Biochemist: The target is a bacterial integron gene cassette protein.

Its sequence is: MNMQLLQDIVEREFPDIISSTVLGEVNELRIFLNDGSFMDVWLSLKLNGRYSYHWERRALDNTVYRHDNAPHLKWQSVSTFPKHYHDGSEGNVTASYISDDPEMAVREFLLFVRETVTLRNE

The starting minibinder is: NRLREMVRLFREILETVARLSGGLIDEEMIDMGVDRFETYVERRGEGATLASISDETIRRIVLIFDEEDRDAILARFREARARQ

Computed backbone of the complex, before any changes:
Amino acid sequence: MNMQLLQDIVEREFPDIISSTVLGEVNELRIFLNDGSFMDVWLSLKLNGRYSYHWERRALDNTVYRHDNAPHLKWQSVSTFPKHYHDGSEGNVTASYISDDPEMAVREFLLFVRETVTLRNE
Amino acid sequence: NRLREMVRLFREILETVARLSGGLIDEEMIDMGVDRFETYVERRGEGATLASISDETIRRIVLIFDEEDRDAILARFREARARQ
Repeated sequence: MNMQLLQDIVEREFPDIISSTVLGEVNELRIFLNDGSFMDVWLSLKLNGRYSYHWERRALDNTVYRHDNAPHLKWQSVSTFPKHYHDGSEGNVTASYISDDPEMAVREFLLFVRETVTLRNE
Repeated sequence: NRLREMVRLFREILETVARLSGGLIDEEMIDMGVDRFETYVERRGEGATLASISDETIRRIVLIFDEEDRDAILARFREARARQ
């Protein structure tokens, strides 16, 4: 996946919540959000199909949200394993239904971000 | 070469932490961590040294690990960095 293409998509479709984006050194796109939080999008170059989509809010309200398919066996009981979702904290892990298509997945997660910050009037 | 040795060292750190985890970190998990580290050092090129890699960068690289595992990995990385 060309991360520049993904960068263009998110800037075009989510300008209402994004302040800036940066292409990172680990094939990662960092999306800085207007509320001061950020999302890191990582797609493996060497391990096809492996990803992490991380929304970092610890500085704001001590929460994190992450969809990833890292096969840590601590999560083997999650029904969607190896896909799993850290919902609000690292230890609160549930099923992940995010798309395996990175373009769709990032849109889905940014829609979640938009809805979440709108409800909090952020 | 130097970059290969850095990647080999990082894999050894992950393997050590995996042994201490009681079997919760398998080879596939180690491969993901190594992939992230290898991508980082390859993009930095010949300028990459253990000393040039910050604690923050290591925490980003190992984000997919559980918090206790991340702390263990970082501690061992700091030891390796101090020996360079």

All structures and binding outcomes here are computed, not measured. Does the binder change M29L improve binding, or is it a liability?

Structural biologist: Neither; it's predicted to be neutral, so the starting sequence remains the working design. Met29, in binder helix 2, rests against target Ala70, Pro71 and His72. Leucine reaches only His72, which also trades binder Ile25 for Asp66 as a neighbour. A shorter hydrophobic side chain apparently suffices.

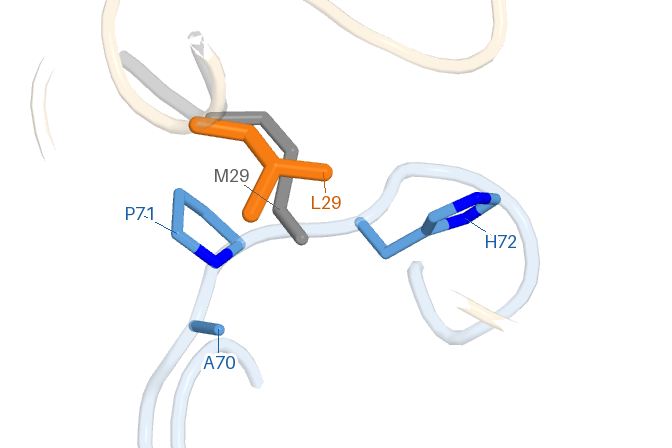
M29L, with the old side chain in gray, the new one in orange, and target Ala70, Pro71 and His72 in blue. Dashes in these pictures mark polar contacts in a single prediction; the description keeps to bonds found in a majority of the models.

Biochemist: True or false: D35V with D66S would outperform the working design.

Structural biologist: False; predicted binding is far worse, and both are dropped. Asp35 in binder helix 2 hydrogen-bonds to target Ser44 and lies against Lys46 and Leu47, while binder loop residue Asp66 forms a salt bridge with target Lys74. The variant cannot be placed reliably on the target, and neither change can be blamed alone.

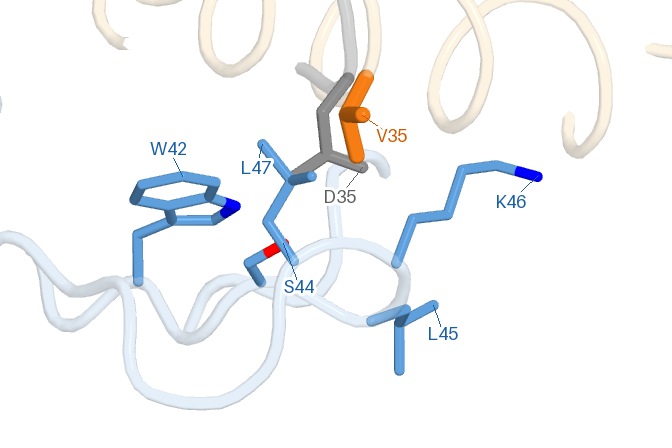
D35V overlaid on the earlier design's pose, near target Ser44, Lys46 and Leu47.

Biochemist: Choose one label for E42Y: beneficial, detrimental, or neutral.

Structural biologist: Neutral, by prediction, so Glu42 stays in binder helix 2. It forms a salt bridge with target Lys46, whereas tyrosine finds no lasting partner. That bridge seems dispensable, perhaps because binder Glu38 pairs with the same lysine.

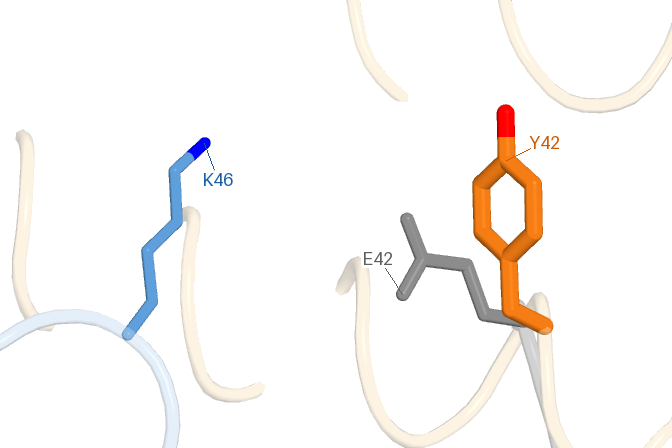
E42Y beside target Lys46.

Biochemist: Does L63Q help binding or hurt it?

Structural biologist: Neither, in the model, and leucine stays. Binder loop residue Leu63 touches target His54 and Arg66. Glutamine keeps only the histidine contact, suggesting that packing against the arginine adds little.

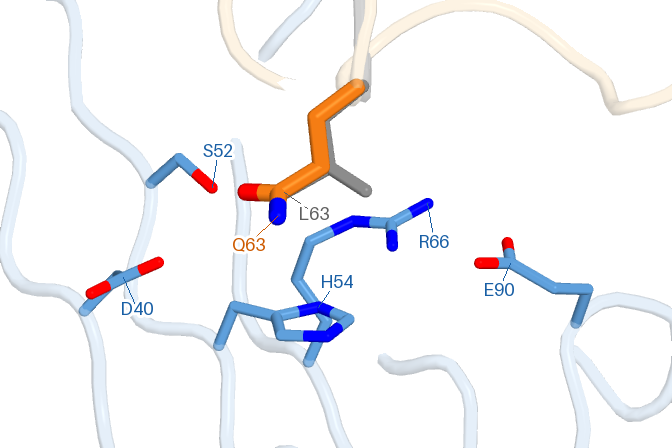
L63Q with target His54, Arg66 and their neighbours.

Biochemist: True or false: L24Y with E67N would bind better than the working design.

Structural biologist: False; the two are expected to tie, so neither change is kept. Binder loop residue Leu24 sits against target His72 and Leu73, with a backbone-to-backbone hydrogen bond to the latter. Tyrosine preserves these and reaches target Lys74, though binder Ile25 loses target His72. In binder helix 4, Asn67 removes a negative charge near target Glu90 but gives up most of that contact. The gains and losses may cancel, or may all be small.

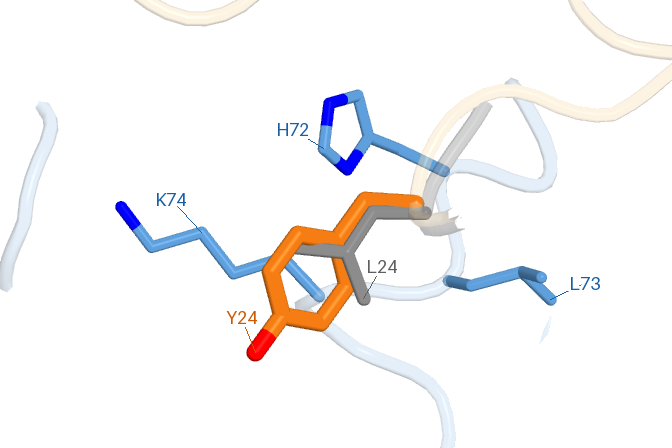
L24Y alongside target His72, Leu73 and Lys74.

Biochemist: Is R36L beneficial, detrimental, or neutral?

Structural biologist: Detrimental, with a large predicted loss, so arginine stays. Arg36 in binder helix 2 forms a salt bridge with target Glu28 and leans on target Trp42. Leucine retains the tryptophan contact but cannot pair with the acid, and binder Arg43 also loses its hydrogen bond to target Gly24 and its packing against Asn27. Hydrophobic contact alone seems insufficient here.

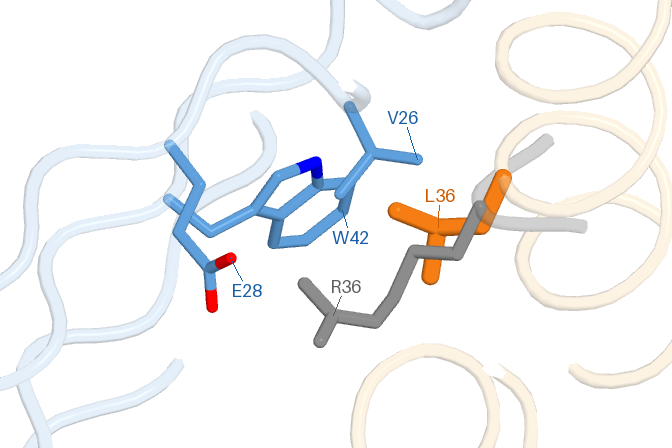
R36L with target Val26, Glu28 and Trp42.

Biochemist: Does D31A improve binding, or is it a liability?

Structural biologist: Neither; the computed result is about the same, and the change is set aside. Aspartate and alanine alike only graze target Leu47 from binder helix 2, so there is probably little to gain or lose.

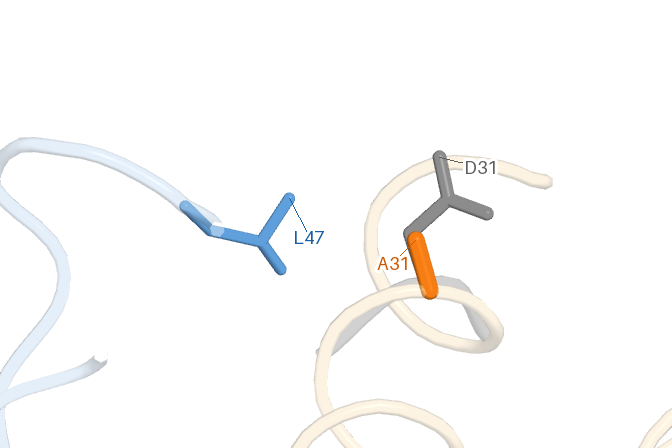
D31A near target Leu47.

Biochemist: True or false: Y40L with R43Q would outperform the working design.

Structural biologist: True; it's predicted to bind better, and both changes enter the working design. In binder helix 2, Leu40 covers target Glu25 and Val26 as tyrosine does. Binder Arg43 hydrogen-bonds to target Asn27 and the Gly24 backbone, whereas glutamine merely brushes target Glu25.

Elsewhere, binder Arg36 gains contact with target Val26, and binder Glu56 and Glu67 form salt bridges with target Arg30 and Arg58, respectively. Binder Glu38 loses its bridge to target Lys46, and binder Asp69 its hydrogen bond to target His72. The benefit may come from this wider resettling, and neither change can take sole credit.

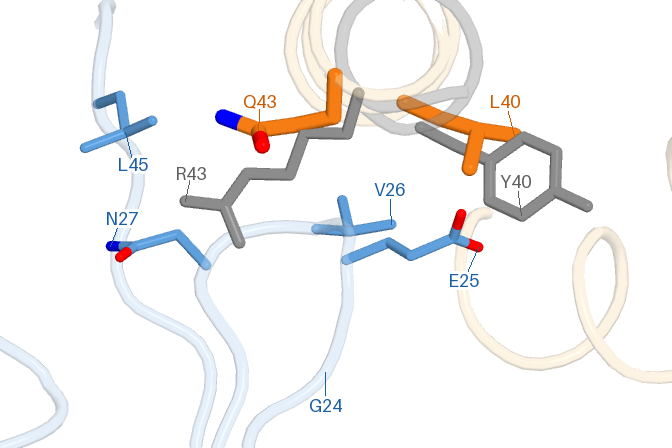
Y40L and R43Q with target Gly24, Glu25, Val26 and Asn27.

Biochemist: Choose a label for D35F: beneficial, detrimental, or neutral.

Structural biologist: Beneficial, by prediction, and it is carried forward. Binder Phe35 gives up aspartate's hydrogen bond to target Ser44 but still lies against target Lys46 and Leu47. The ring plausibly suits the leucine and the lysine's hydrocarbon stem better than a carboxylate does. Binder Glu38 also regains its bridge to that lysine, while binder Arg36 loses touch with target Val26.

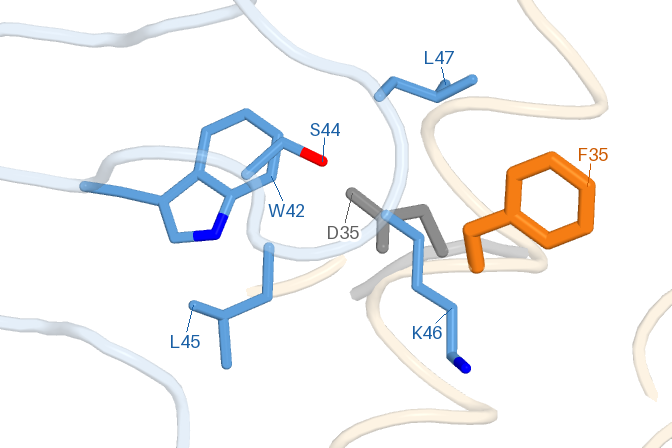
D35F beside target Ser44, Lys46 and Leu47.

Biochemist: Does D26Y with E42A improve binding, or is the pair a liability?

Structural biologist: It's a large predicted liability, and both are discarded. Binder loop residue Asp26 hardly reaches target Pro71 and Leu73, while tyrosine settles against both. Binder Ala42 loses the bridge to target Lys46. Among other shifts, binder Glu38 stops packing against that lysine and binder Glu67 loses its bridge to target Arg58. The tolerance of E42Y casts some suspicion on binder Tyr26, but this step doesn't separate the two changes.

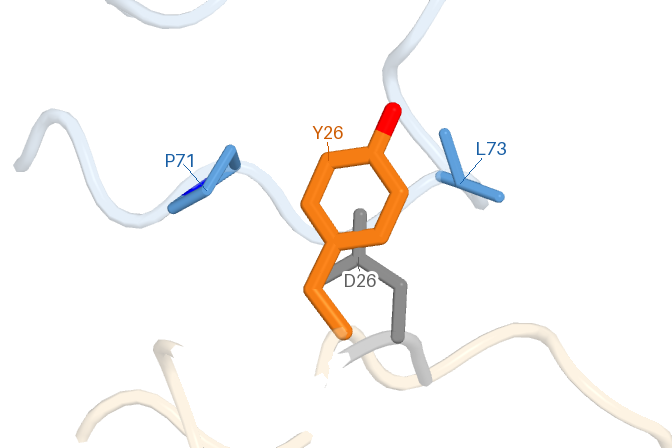
D26Y with target Pro71 and Leu73.

Biochemist: True or false: L24Q would beat the working design.

Structural biologist: False; a tie is predicted, so leucine remains. Binder Gln24 stops packing against target Leu73 but keeps the backbone hydrogen bonds with target His72 and Leu73. Together with the tyrosine variant, this suggests that the main chain matters more here than the side chain.

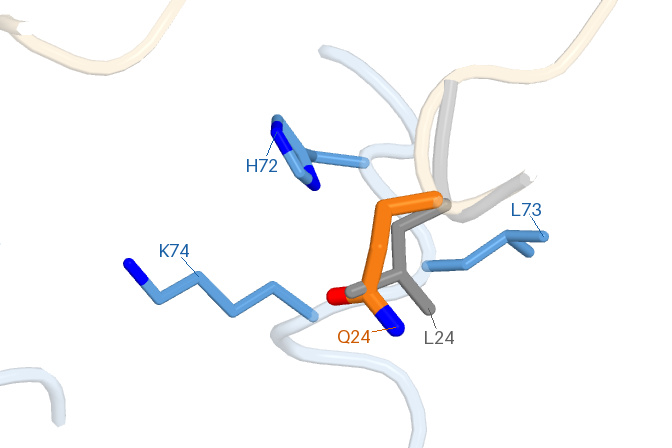
L24Q near target His72, Leu73 and Lys74.

Biochemist: Which label fits F35Q: beneficial, detrimental, or neutral?

Structural biologist: Detrimental; modelled binding is worse, and phenylalanine stays. Binder Gln35 restores the hydrogen bond to target Ser44 and still touches target Lys46 and Leu47. Aspartate and glutamine both make that bond and both trail phenylalanine, so a broad nonpolar face appears to be worth more.

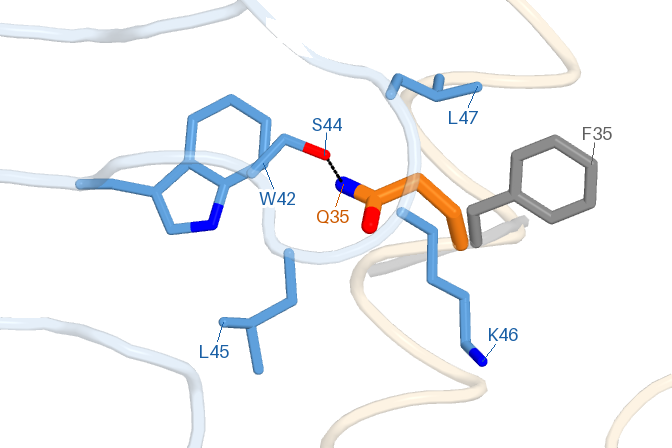
F35Q with target Ser44, Lys46 and Leu47.

Biochemist: Is L63V an improvement or a liability?

Structural biologist: Neither; it's computed as neutral and isn't kept. Binder Val63 meets target His54 and Arg66 as leucine does, and adds a backbone hydrogen bond to the arginine. The contacts don't explain why that extra bond brings no gain.

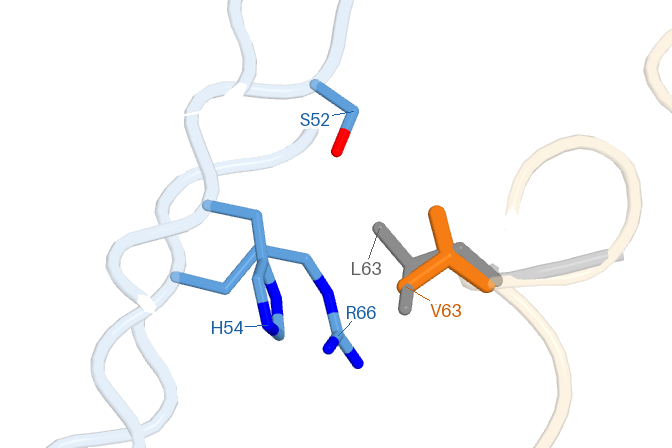
L63V beside target Ser52, His54 and Arg66.

Biochemist: True or false: R36M would outperform the working design.

Structural biologist: False; it's expected to bind far worse and is rejected. Binder Arg36 engages target Glu28 and Trp42, but the methionine variant yields no trustworthy arrangement of the complex. Methionine is long and flexible yet, like leucine, uncharged, which again points to the salt bridge.

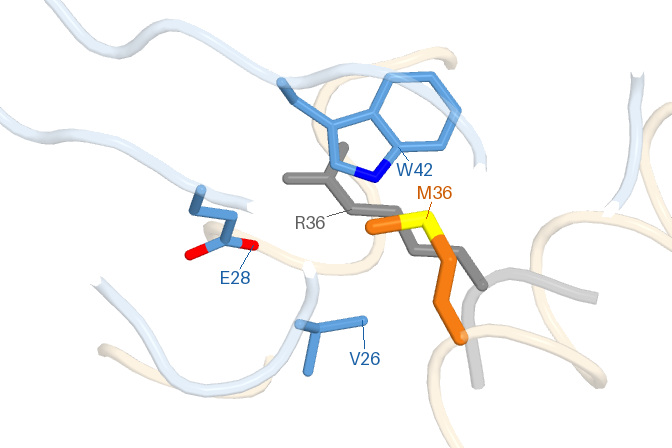
R36M with target Val26, Glu28 and Trp42.

Biochemist: Pick a label for M32V: beneficial, detrimental, or neutral.

Structural biologist: Neutral in the predictions, so methionine stays. From binder helix 2, Met32 spans target Trp42, Leu47, Arg50 and Ala70. Valine keeps the tryptophan and leucine, and binder Leu24 picks up target Lys74. Covering the most hydrophobic part of this patch may be enough.

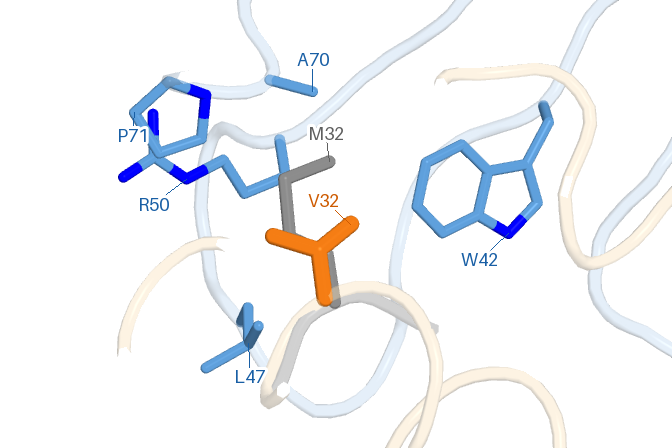
M32V among target Trp42, Leu47, Arg50 and Ala70.

Biochemist: Does I64M help binding or hurt it?

Structural biologist: It's predicted to hurt badly, and isoleucine stays. Binder loop residue Ile64 nestles against target Ala70; with methionine, the binder's placement becomes uncertain. That modest contact doesn't explain so large a loss, though the compact, branched isoleucine may help shape the loop.

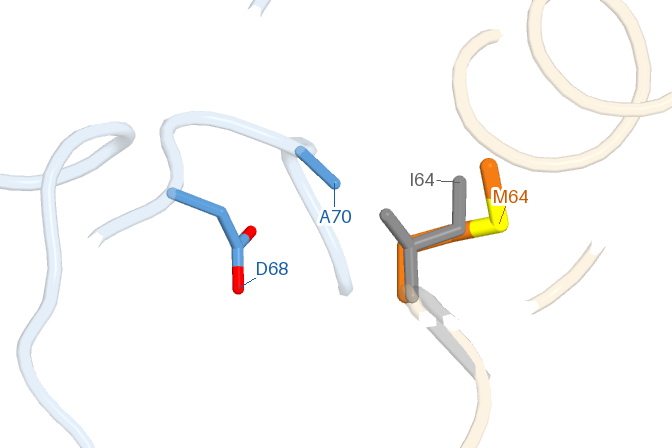
I64M overlaid on the earlier design's pose, near target Asp68 and Ala70.

Biochemist: True or false: R60K would bind better than the working design.

Structural biologist: False; it falls far behind in predicted binding and is dropped. Arg60 in binder helix 3 forms a salt bridge with target Glu28, despite lying near the like charge of target Arg30. The lysine variant has no dependable modelled position. Since the charge is preserved, arginine's longer reach or its flat, hydrogen-bonding guanidinium group probably matters.

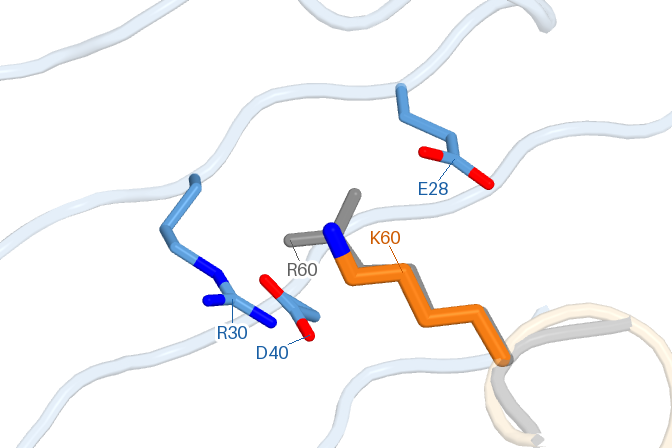
R60K overlaid on the earlier design's pose, with target Glu28, Arg30 and Asp40.

Biochemist: Is M29Q beneficial, detrimental, or neutral?

Structural biologist: Strongly detrimental, by prediction, so methionine remains. Binder Met29 lies along target Ala70, Pro71 and His72, while glutamine leaves the binding arrangement unresolved. Glutamine is similar in length to methionine, and leucine is tolerated in the earlier step, so the likely problem is burying a polar amide against this surface.

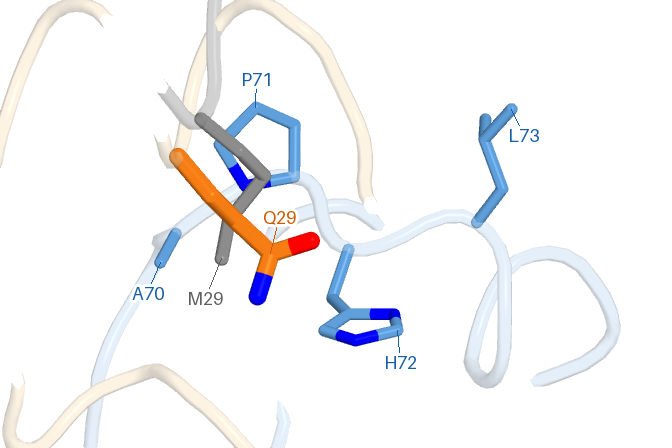
M29Q overlaid on the earlier design's pose, beside target Ala70, Pro71 and His72.

Biochemist: Does D26P improve binding, or is it a liability?

Structural biologist: It improves predicted binding and joins the working design. Binder Pro26 fits against target Pro71 and Leu73, which aspartate only skims. Binder Gln43 gains a hydrogen bond to the backbone of target Glu25, while binder Glu67 loses target Arg58 and Glu90. Tyrosine reaches the same patch in the much poorer variant with E42A, so contact alone may not be the reason; proline's compactness and stiffening of the loop could contribute.

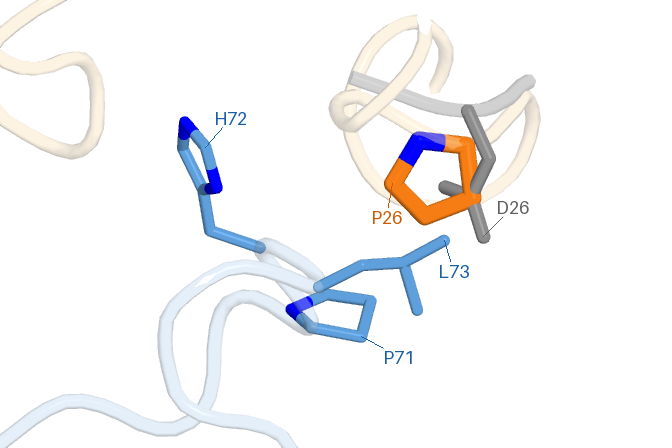
D26P with target Pro71, His72 and Leu73.

Biochemist: Which design is best overall?

Structural biologist: The one carrying D26P, D35F, Y40L and R43Q. It is predicted to bind far better than the start, with a confidently modelled interface.

Its sequence is: NRLREMVRLFREILETVARLSGGLIPEEMIDMGVFRFETLVEQRGEGATLASISDETIRRIVLIFDEEDRDAILARFREARARQ

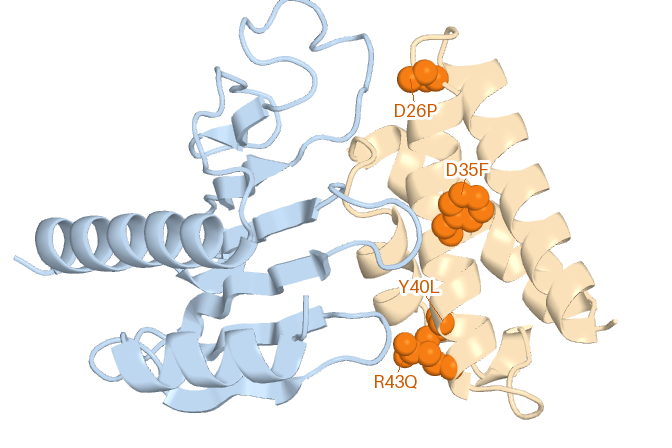
The final complex, with the target in pale blue, the binder in pale orange and the side chains that differ from the start as orange spheres.

Biochemist: What does this target want from a binder?

Structural biologist: The predictions favor arginines at binder positions 36 and 60, both paired with target Glu28. They also favor nonpolar cover for the target loop from Ala70 to Leu73, supplied by proline at binder position 26, methionine or leucine at 29 and isoleucine at 64. Against target Lys46 and Leu47, phenylalanine at binder position 35 is preferred to aspartate or glutamine. Binder Leu40 and Gln43 are supported as a pair.

There is more freedom at binder positions 31, 32 and 63, at 42 judging by tyrosine, and at 24, where backbone hydrogen bonding persists across side chains. The predictions argue against leucine or methionine at 36, a polar side chain at 29, and even the conservative-looking R60K and I64M. They also disfavor D35V with D66S and D26Y with E42A, though only as combinations.